# A nanobody against the strand edge of a FecR domain

An exposed β-strand offers backbone hydrogen bonds that water can supply just as well, so a binder must also fit the side chains around it. On this target, a FecR domain-containing protein from Sphingomonadaceae, those surroundings mixed small alanines and branched hydrocarbons with charged groups. All the structures and binding outcomes here were predicted by a model, not measured.

Target sequence: MLSFDQAKLADVAAEFNRYNDHKLVIADSNAAAIRIGGTFQASNVQVFARLLRDAYGLRIDRMGDEVTISS

Starting nanobody sequence: QVQLVESGGGLVQTGDSLRLSCAASGRTSSDYAMGWFRQAPGKERELVAAILSSSGNPYYADFAKGRFTISRDNAKNMLYLRMSSLKPEDTAVYYCAAIPRDAVTLVPDSVAYWGQGTQVTVSS

A model of the two together, with the target as the first chain:
Amino acid sequence: MLSFDQAKLADVAAEFNRYNDHKLVIADSNAAAIRIGGTFQASNVQVFARLLRDAYGLRIDRMGDEVTISS
Amino acid sequence: QVQLVESGGGLVQTGDSLRLSCAASGRTSSDYAMGWFRQAPGKERELVAAILSSSGNPYYADFAKGRFTISRDNAKNMLYLRMSSLKPEDTAVYYCAAIPRDAVTLVPDSVAYWGQGTQVTVSS
């Protein structure tokens, strides 16, 4: 379980990348600075990516081993 | 150590096409994602396109989708940006960039090596 209290998405993505084969890549500065709070399963990056799309309105592009996030 | 040299910039008219080239020296093929950034007068550098390191798949900024094509020739250690349907707002200095393979973000602060840049000017 990973727990965040208003952490920058760039830092959150770095933590998920320690536990997942599919890597998160943040493609713009606005997305990188978004603050994230909550508790998430470390190994389930797909659920986290869906939250980013649905709750934060971010664009999620899956390209092979990478999941690219942009605003 | 990586050195990047851009070429192919110039003055063109609205609607024209232009191909930028970046010659890389050193070890770039497997250790780095490669990309293009641009900086218009009075603005910050922004990502144009990148080739992601593991898949080789391109990522494009919204303004570049459908108009620009990034490609990489690993045998020649070259990165290209073909720009079509150019507009005055594409006027900028274009920079070749090497981004560490393990970088989490594709923003200027993540870039390990920059080229010196090549000017593209699009007249109306």
């Amino acid at each position: 379980m990973l727990s965040f209290d208003q952490a920058k998405l760039a830092d959150v993505a770095a933590e998920f990348n320690r536990y997942n084969d599919h890597k998160l890549v943040i493609a713009d500065s606005n997305a990188a600075a978004i603050r994230i709070g909550g508790t998430f399963q470390a190994s389930n990056v797909q659920v986290f990516a869906r939250l980013l799309r649905d709750a934060y309105g971010l664009r999620i592009d899956r390209m092979g081993d990478e999941v690219t996030i942009s605003s | 150590q990586v050195q990047l040299v851009e070429s192919g910039g110039g003055l063109v008219q609205t609607g024209d096409s232009l191909r930028l080239s970046c010659a890389a020296s050193g070890r770039t093929s497997s250790d780095y994602a490669m990309g293009w950034f641009r900086q218009a007068p009075g603005k910050e550098r922004e990502l144009v396109a990148a080739i992601l390191s593991s898949s080789g798949n391109p990522y494009y900024a919204d303004f570049a989708k459908g108009r620009f094509t990034i490609s990489r020739d690993n045998a020649k250690n070259m990165l290209y940006l073909r720009m079509s349907s150019l507009k005055p707002e594409d006027t900028a200095v274009y920079y070749c960039a090497a981004i560490p393979r393990d970088a989490v973000t594709l923003v200027p602060d993540s870039v390990a090596y920059w080229g010196q840049g090549t000017q593209v000017t699009v007249s109306s």

Numbering runs sequentially along each chain, not by an antibody scheme. At the start, the binder's CDR3 lay along the target's strand, with Val104 and Leu106 making backbone hydrogen bonds to target Ile26. Its CDR2 met a second patch around target Met63, Glu66 and Thr68. Each mutant was made from the best design so far and compared with it.

## The strand edge and its flanks

The first mutant changed the binder's tyrosine 59 to arginine and was predicted to impair binding. In CDR2, the tyrosine had rested against target Ala27 and Thr68 and hydrogen-bonded to Ser70. With arginine, the model could not place the binder reliably. A flexible, charged chain was probably a poor substitute for a flat ring over these small, uncharged residues.

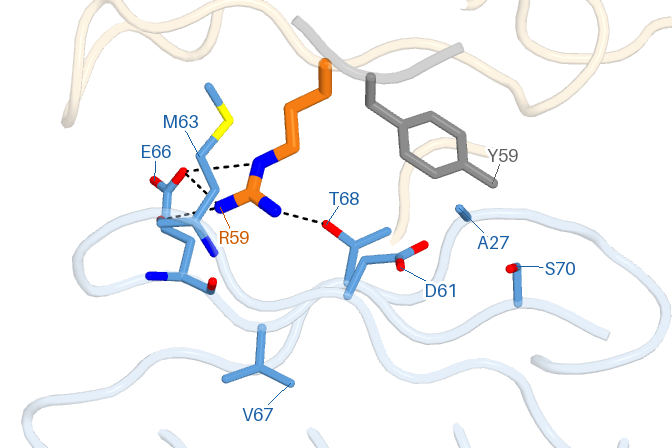
Tyrosine 59 (gray) to arginine (orange), with target residues including Ala27, Thr68 and Ser70 in blue. These views use one predicted model apiece and draw its polar contacts as dashes; a bond that most other predictions lack is treated as absent in the text.

Swapping threonine 105 to aspartate, in CDR3, made the nanobody far less likely to bind, by the model. The threonine had leaned on target Ile26, and the mutant had no dependable docking arrangement. Aspartate lacks threonine's methyl group, and holding its charge against a hydrocarbon would be costly.

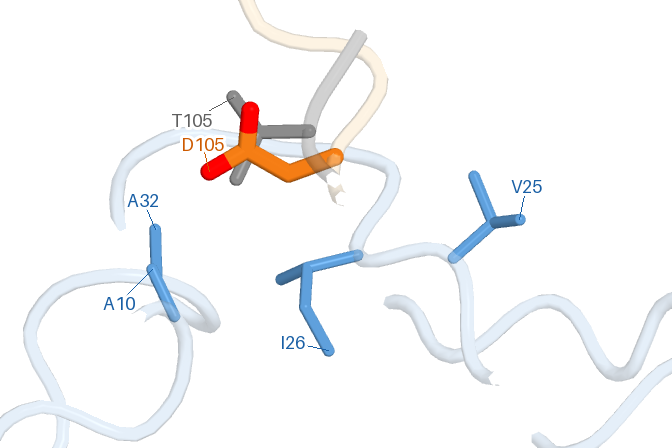
Threonine 105 to aspartate, near target Val25 and Ile26.

Next door, leucine 106 to asparagine was expected to give a weaker binder. Besides its backbone bond to target Ile26, the leucine had covered Val25 and Ala27. The mutant's position on the target was uncertain. Asparagine is close to leucine in shape, which suggested that this spot needed a nonpolar side chain.

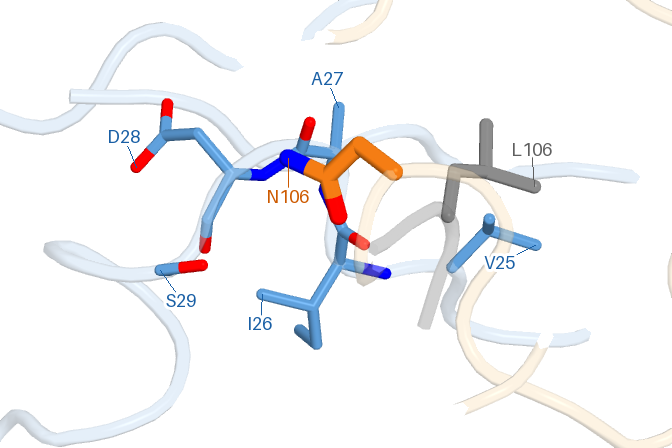
Leucine 106 to asparagine, overlaid on the earlier design's pose, beside target Val25, Ile26 and Ala27.

Changing valine 107 to leucine was predicted to improve binding, and this mutant became the best design so far. Both side chains lay against target Asp28 and Ser29, just past the strand. Leucine's longer reach may have covered them more snugly, although it found no new partner. Binder Tyr59 lost its hydrogen bond to target Ser70, so that bond appeared dispensable.

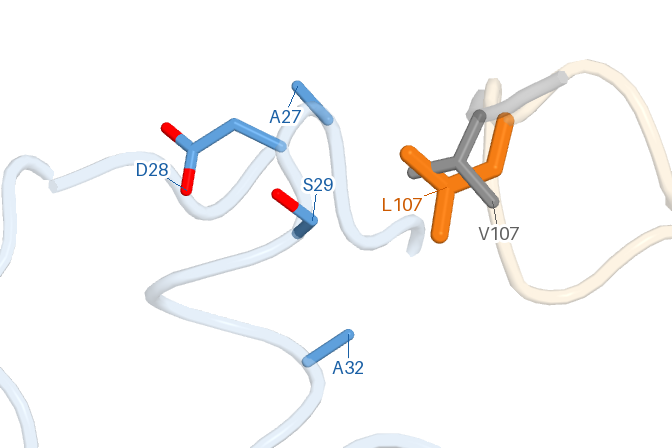
Valine 107 to leucine, beside target Asp28 and Ser29.

Proline 108 to alanine left predicted binding essentially unchanged. Neither residue made lasting contact with the target, and CDR3 apparently did not need the proline's rigidity. The swap was not carried forward.

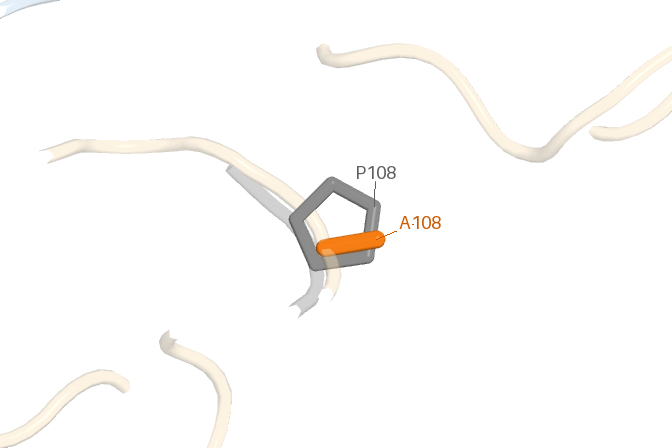
Proline 108 to alanine, with no target residue near enough to be drawn.

The mutant with leucine 106 to valine scored far below the best design so far. Valine preserved the backbone bond to target Ile26 and the contact with Ala27, but no longer touched Val25. Being nonpolar was evidently not enough: this side chain seemed to need leucine's length as well.

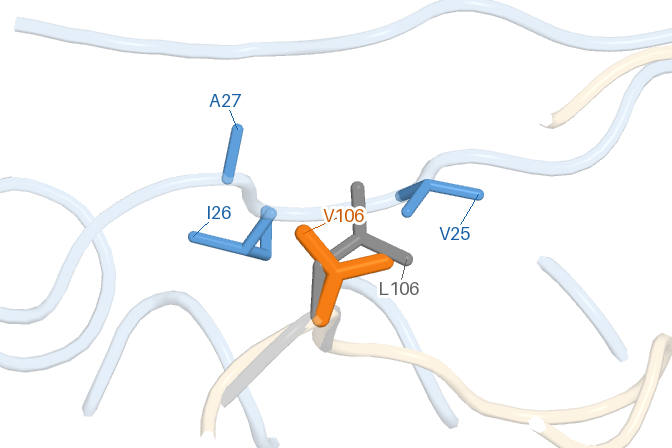
Leucine 106 to valine, against target Val25, Ile26 and Ala27.

Turning leucine 107 to arginine was predicted to diminish binding sharply. The leucine had sat on target Asp28 and Ser29, and one might have imagined arginine pairing with the aspartate. Instead, the model found no convincing complex. Compact packing probably mattered more here than an opposite charge.

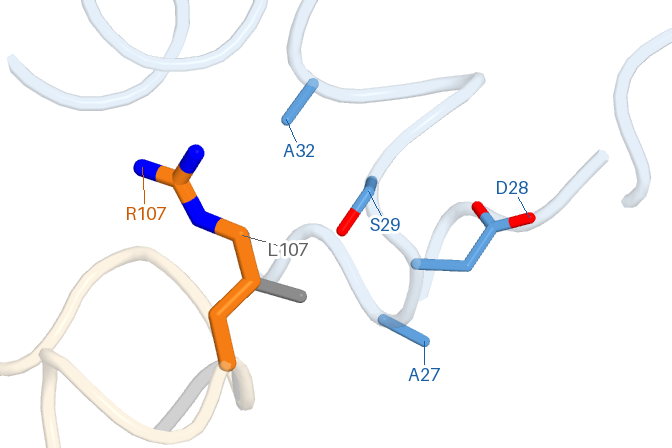
Leucine 107 to arginine, near target Asp28 and Ser29.

## CDR2 and the patch around target Glu66

With serine 54 to arginine, the nanobody was expected to be a stronger binder, and the swap was kept. The serine had hydrogen-bonded to target Glu66 at the start, but had no consistent partner in the best design so far. Arginine lay against target Lys23 and Glu66 and bonded to Glu66 through the backbone, while binder Ser55 gained a backbone bond to the same residue. No salt bridge appeared, so the benefit may have come from the long side chain's packing and a better seated loop.

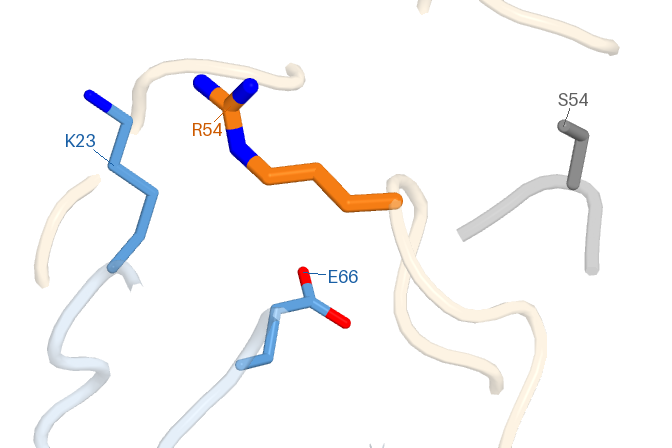
Serine 54 to arginine, with the old binder overlaid on the new pose, beside target Lys23 and Glu66.

A double mutant, alanine 33 to threonine with asparagine 57 to alanine, was more likely to bind, by the model, and became the best design so far. Position 33, in CDR1, held no steady contact with the target before or after. Position 57, in CDR2, touched target Met63 in both forms. A methyl group may suit methionine better than an amide does, but the contacts did not explain the gain, and neither swap was tested alone.

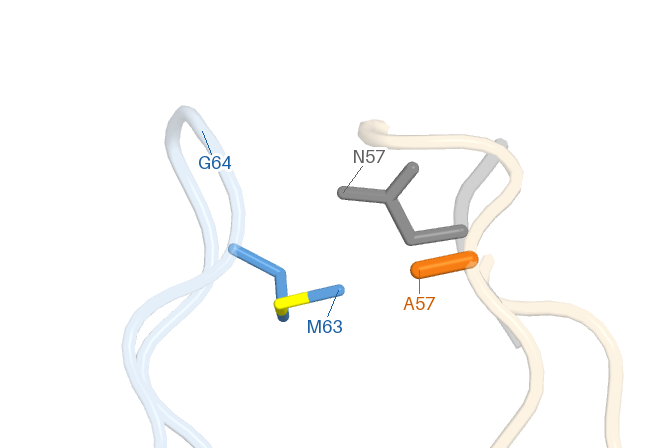
Asparagine 57 to alanine, near target Met63 and Gly64.

## From the helix face across both loops

Back in CDR3, valine 104 to methionine was predicted to impair binding severely. Valine had nestled against Ala13 and Ala14 on a target helix. Methionine kept Ala14 and the backbone bond to Ile26 but lost Ala13. Its long, unbranched chain apparently fitted poorly in the space between helix and strand.

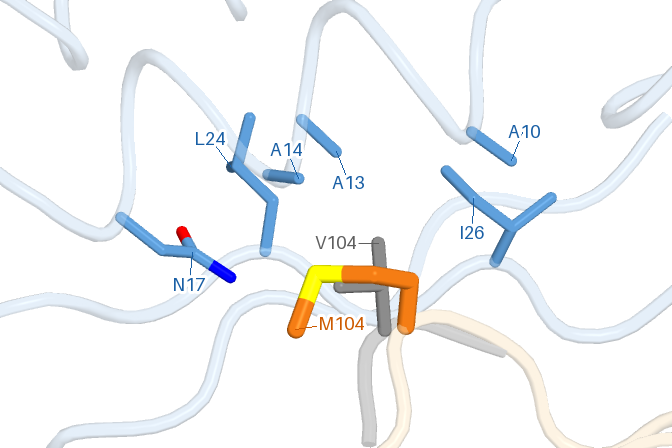
Valine 104 to methionine, among target Ala13, Ala14 and Ile26.

Combining tyrosine 59 to leucine with leucine 106 to histidine gave a mutant that scored far below the best design so far. The original pair had flanked target Ala27, with the tyrosine also on Thr68 and the leucine on Val25. The model could not settle on a pose for the mutant. Losing the aromatic ring or putting a polar ring on a hydrocarbon surface could each have been responsible.

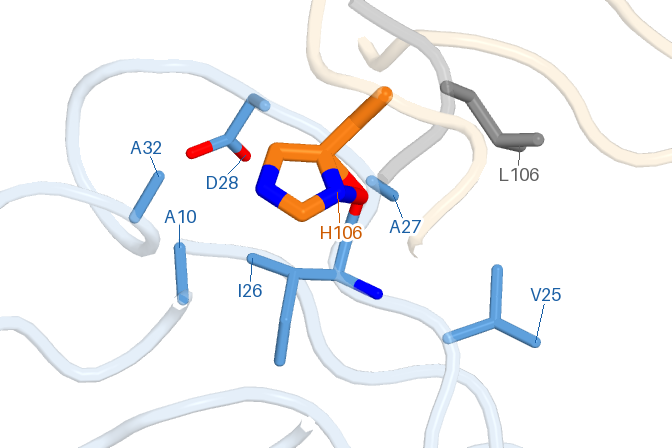
Leucine 106 to histidine, near target Val25, Ile26 and Ala27.

Valine 104 to leucine was expected to make a weaker binder. Like methionine, leucine retained target Ala14 and the backbone bond to Ile26 while giving up Ala13, though the penalty was smaller. Both results pointed to a shallow site suited to valine, whose branching close to the backbone also favors a strand conformation.

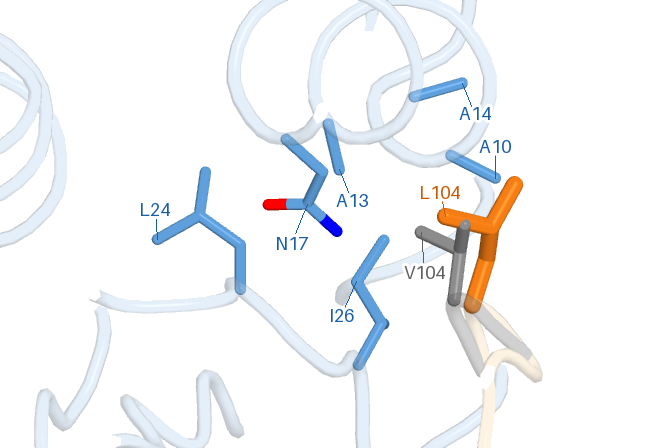
Valine 104 to leucine, among target Ala13, Ala14 and Ile26.

Shortening leucine 107 to serine greatly diminished predicted binding. The serine no longer held onto target Asp28 or Ser29, and a new contact between binder Val104 and target Ala10 did not compensate. Even beside these polar residues, hydrocarbon bulk seemed more useful than a hydroxyl.

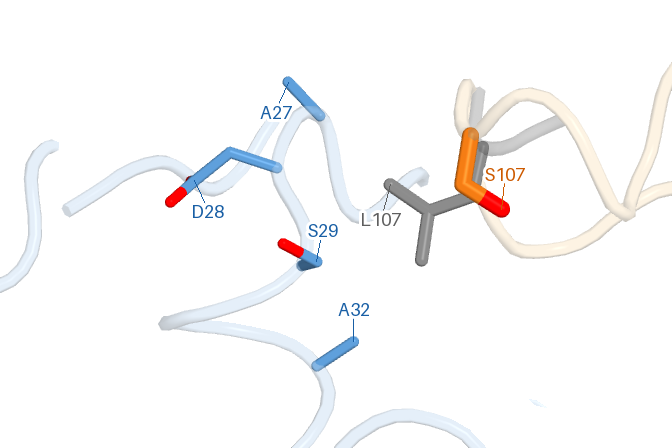
Leucine 107 to serine, beside target Asp28 and Ser29.

A mutant pairing serine 55 to alanine with leucine 107 to glycine was far less likely to bind, by the model. In CDR2, alanine still touched target Met63 and Glu66 and kept the backbone bond to Glu66, but the hydroxyl's hydrogen bond was gone. Glycine lost the contacts with target Asp28 and Ser29. Since serine at 107 had already been very costly, glycine might account for the drop, leaving the value of the Ser55 hydroxyl unresolved.

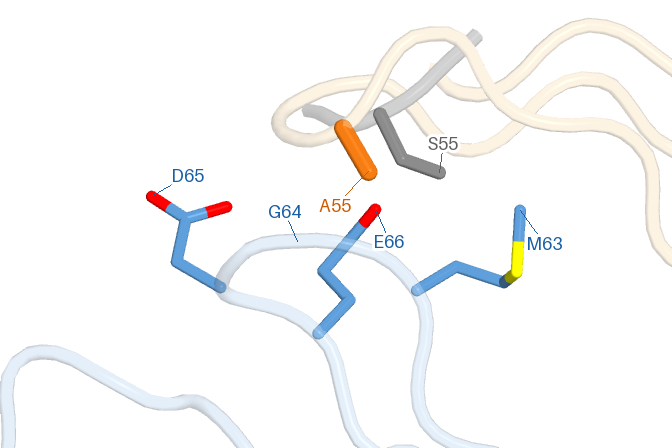
Serine 55 to alanine, near target Met63 and Glu66.

## The charged surface under CDR2

Replacing the side chain at the tip of CDR2, arginine 54 to leucine, was predicted to diminish binding. Leucine touched the same target residues, Lys23 and Glu66, and kept the backbone bond, so the contacts alone did not explain the loss. Arginine's reach, or its positive charge near the glutamate, may have supplied something that leucine could not.

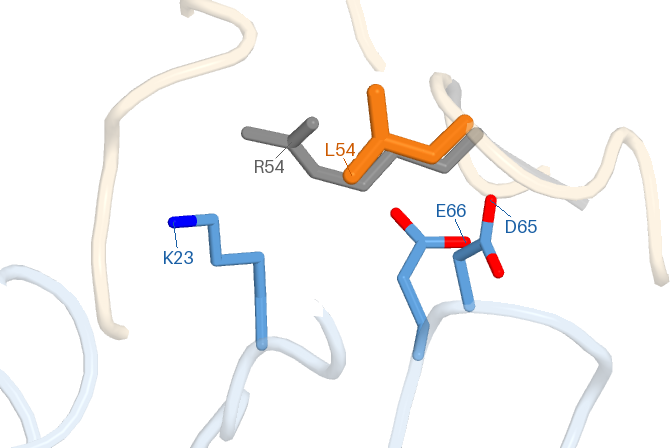
Arginine 54 to leucine, beside target Lys23 and Glu66.

Reverting arginine 54 to serine while changing aspartate 109 to glutamate was expected to yield a weaker binder. Serine still touched target Glu66 and bonded to it through the backbone, but fell short of Lys23. Neither acid at CDR3 position 109 engaged the target consistently. The reversion was the likelier cause, given the earlier comparison of serine and arginine, though this mutant did not separate the two swaps.

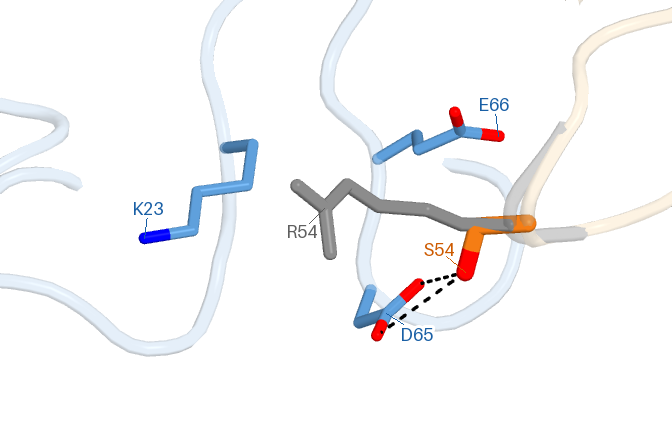
Arginine 54 to serine, near target Lys23 and Glu66.

The swap of leucine 52 to glutamate was predicted to impair binding heavily. Leucine had rested on target Glu66, whereas glutamate touched Met63 and brought its own negative charge close to Glu66. Binder Arg54 lost its contacts with Lys23 and Glu66, including the backbone bond, although Tyr59 regained its bond to target Ser70. Repulsion between the acids probably pushed this part of CDR2 away.

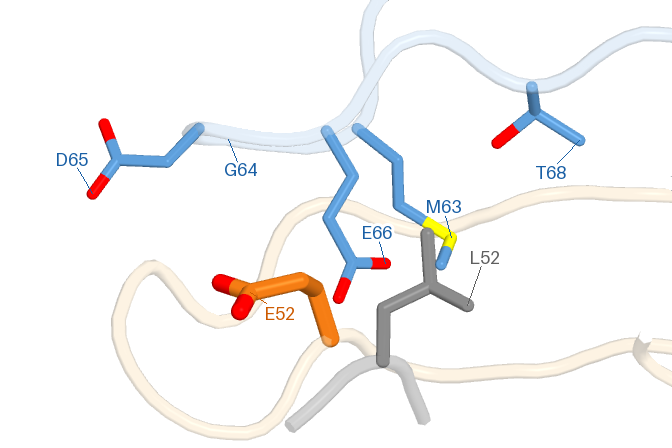
Leucine 52 to glutamate, near target Met63 and Glu66.

## What this target wants from a binder

The best design overall carried four swaps: alanine 33 to threonine, serine 54 to arginine, asparagine 57 to alanine and valine 107 to leucine. It was expected to be a much stronger binder than the starting nanobody, and its interface was modelled with confidence.

Final sequence: QVQLVESGGGLVQTGDSLRLSCAASGRTSSDYTMGWFRQAPGKERELVAAILSRSGAPYYADFAKGRFTISRDNAKNMLYLRMSSLKPEDTAVYYCAAIPRDAVTLLPDSVAYWGQGTQVTVSS

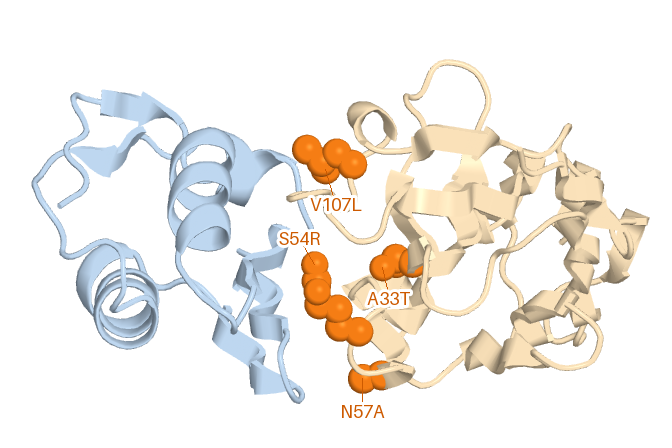
The final complex, with the target pale blue, the binder pale orange and the side chains that differ from the start as orange spheres.

The predictions favored a CDR3 bonded through its backbone to target Ile26, with uncharged side chains of closely matched size. That meant valine at 104 against target Ala13 and Ala14, threonine at 105 on Ile26, leucine at 106 reaching Val25, and leucine at 107 over Asp28 and Ser29.

In CDR2, they favored nonpolar Leu52 on target Glu66, long, basic Arg54 across Lys23 and Glu66, and the Tyr59 ring on Ala27 and Thr68. Ser55 bonded to target Glu66 and Ala57 touched Met63, but their separate worth, like that of binder Thr33, remained unknown. In the framework, binder Asp62 formed a salt bridge with target Arg59 while binder Lys65 sat near that same positive charge; neither was varied.

The predictions argued against acids at binder positions 52 and 105, arginine at 59 or 107, longer side chains at 104, and shorter or polar ones at 106 and 107. Keeping the backbone hydrogen bonds did not preserve predicted binding when the side chains around them no longer fitted.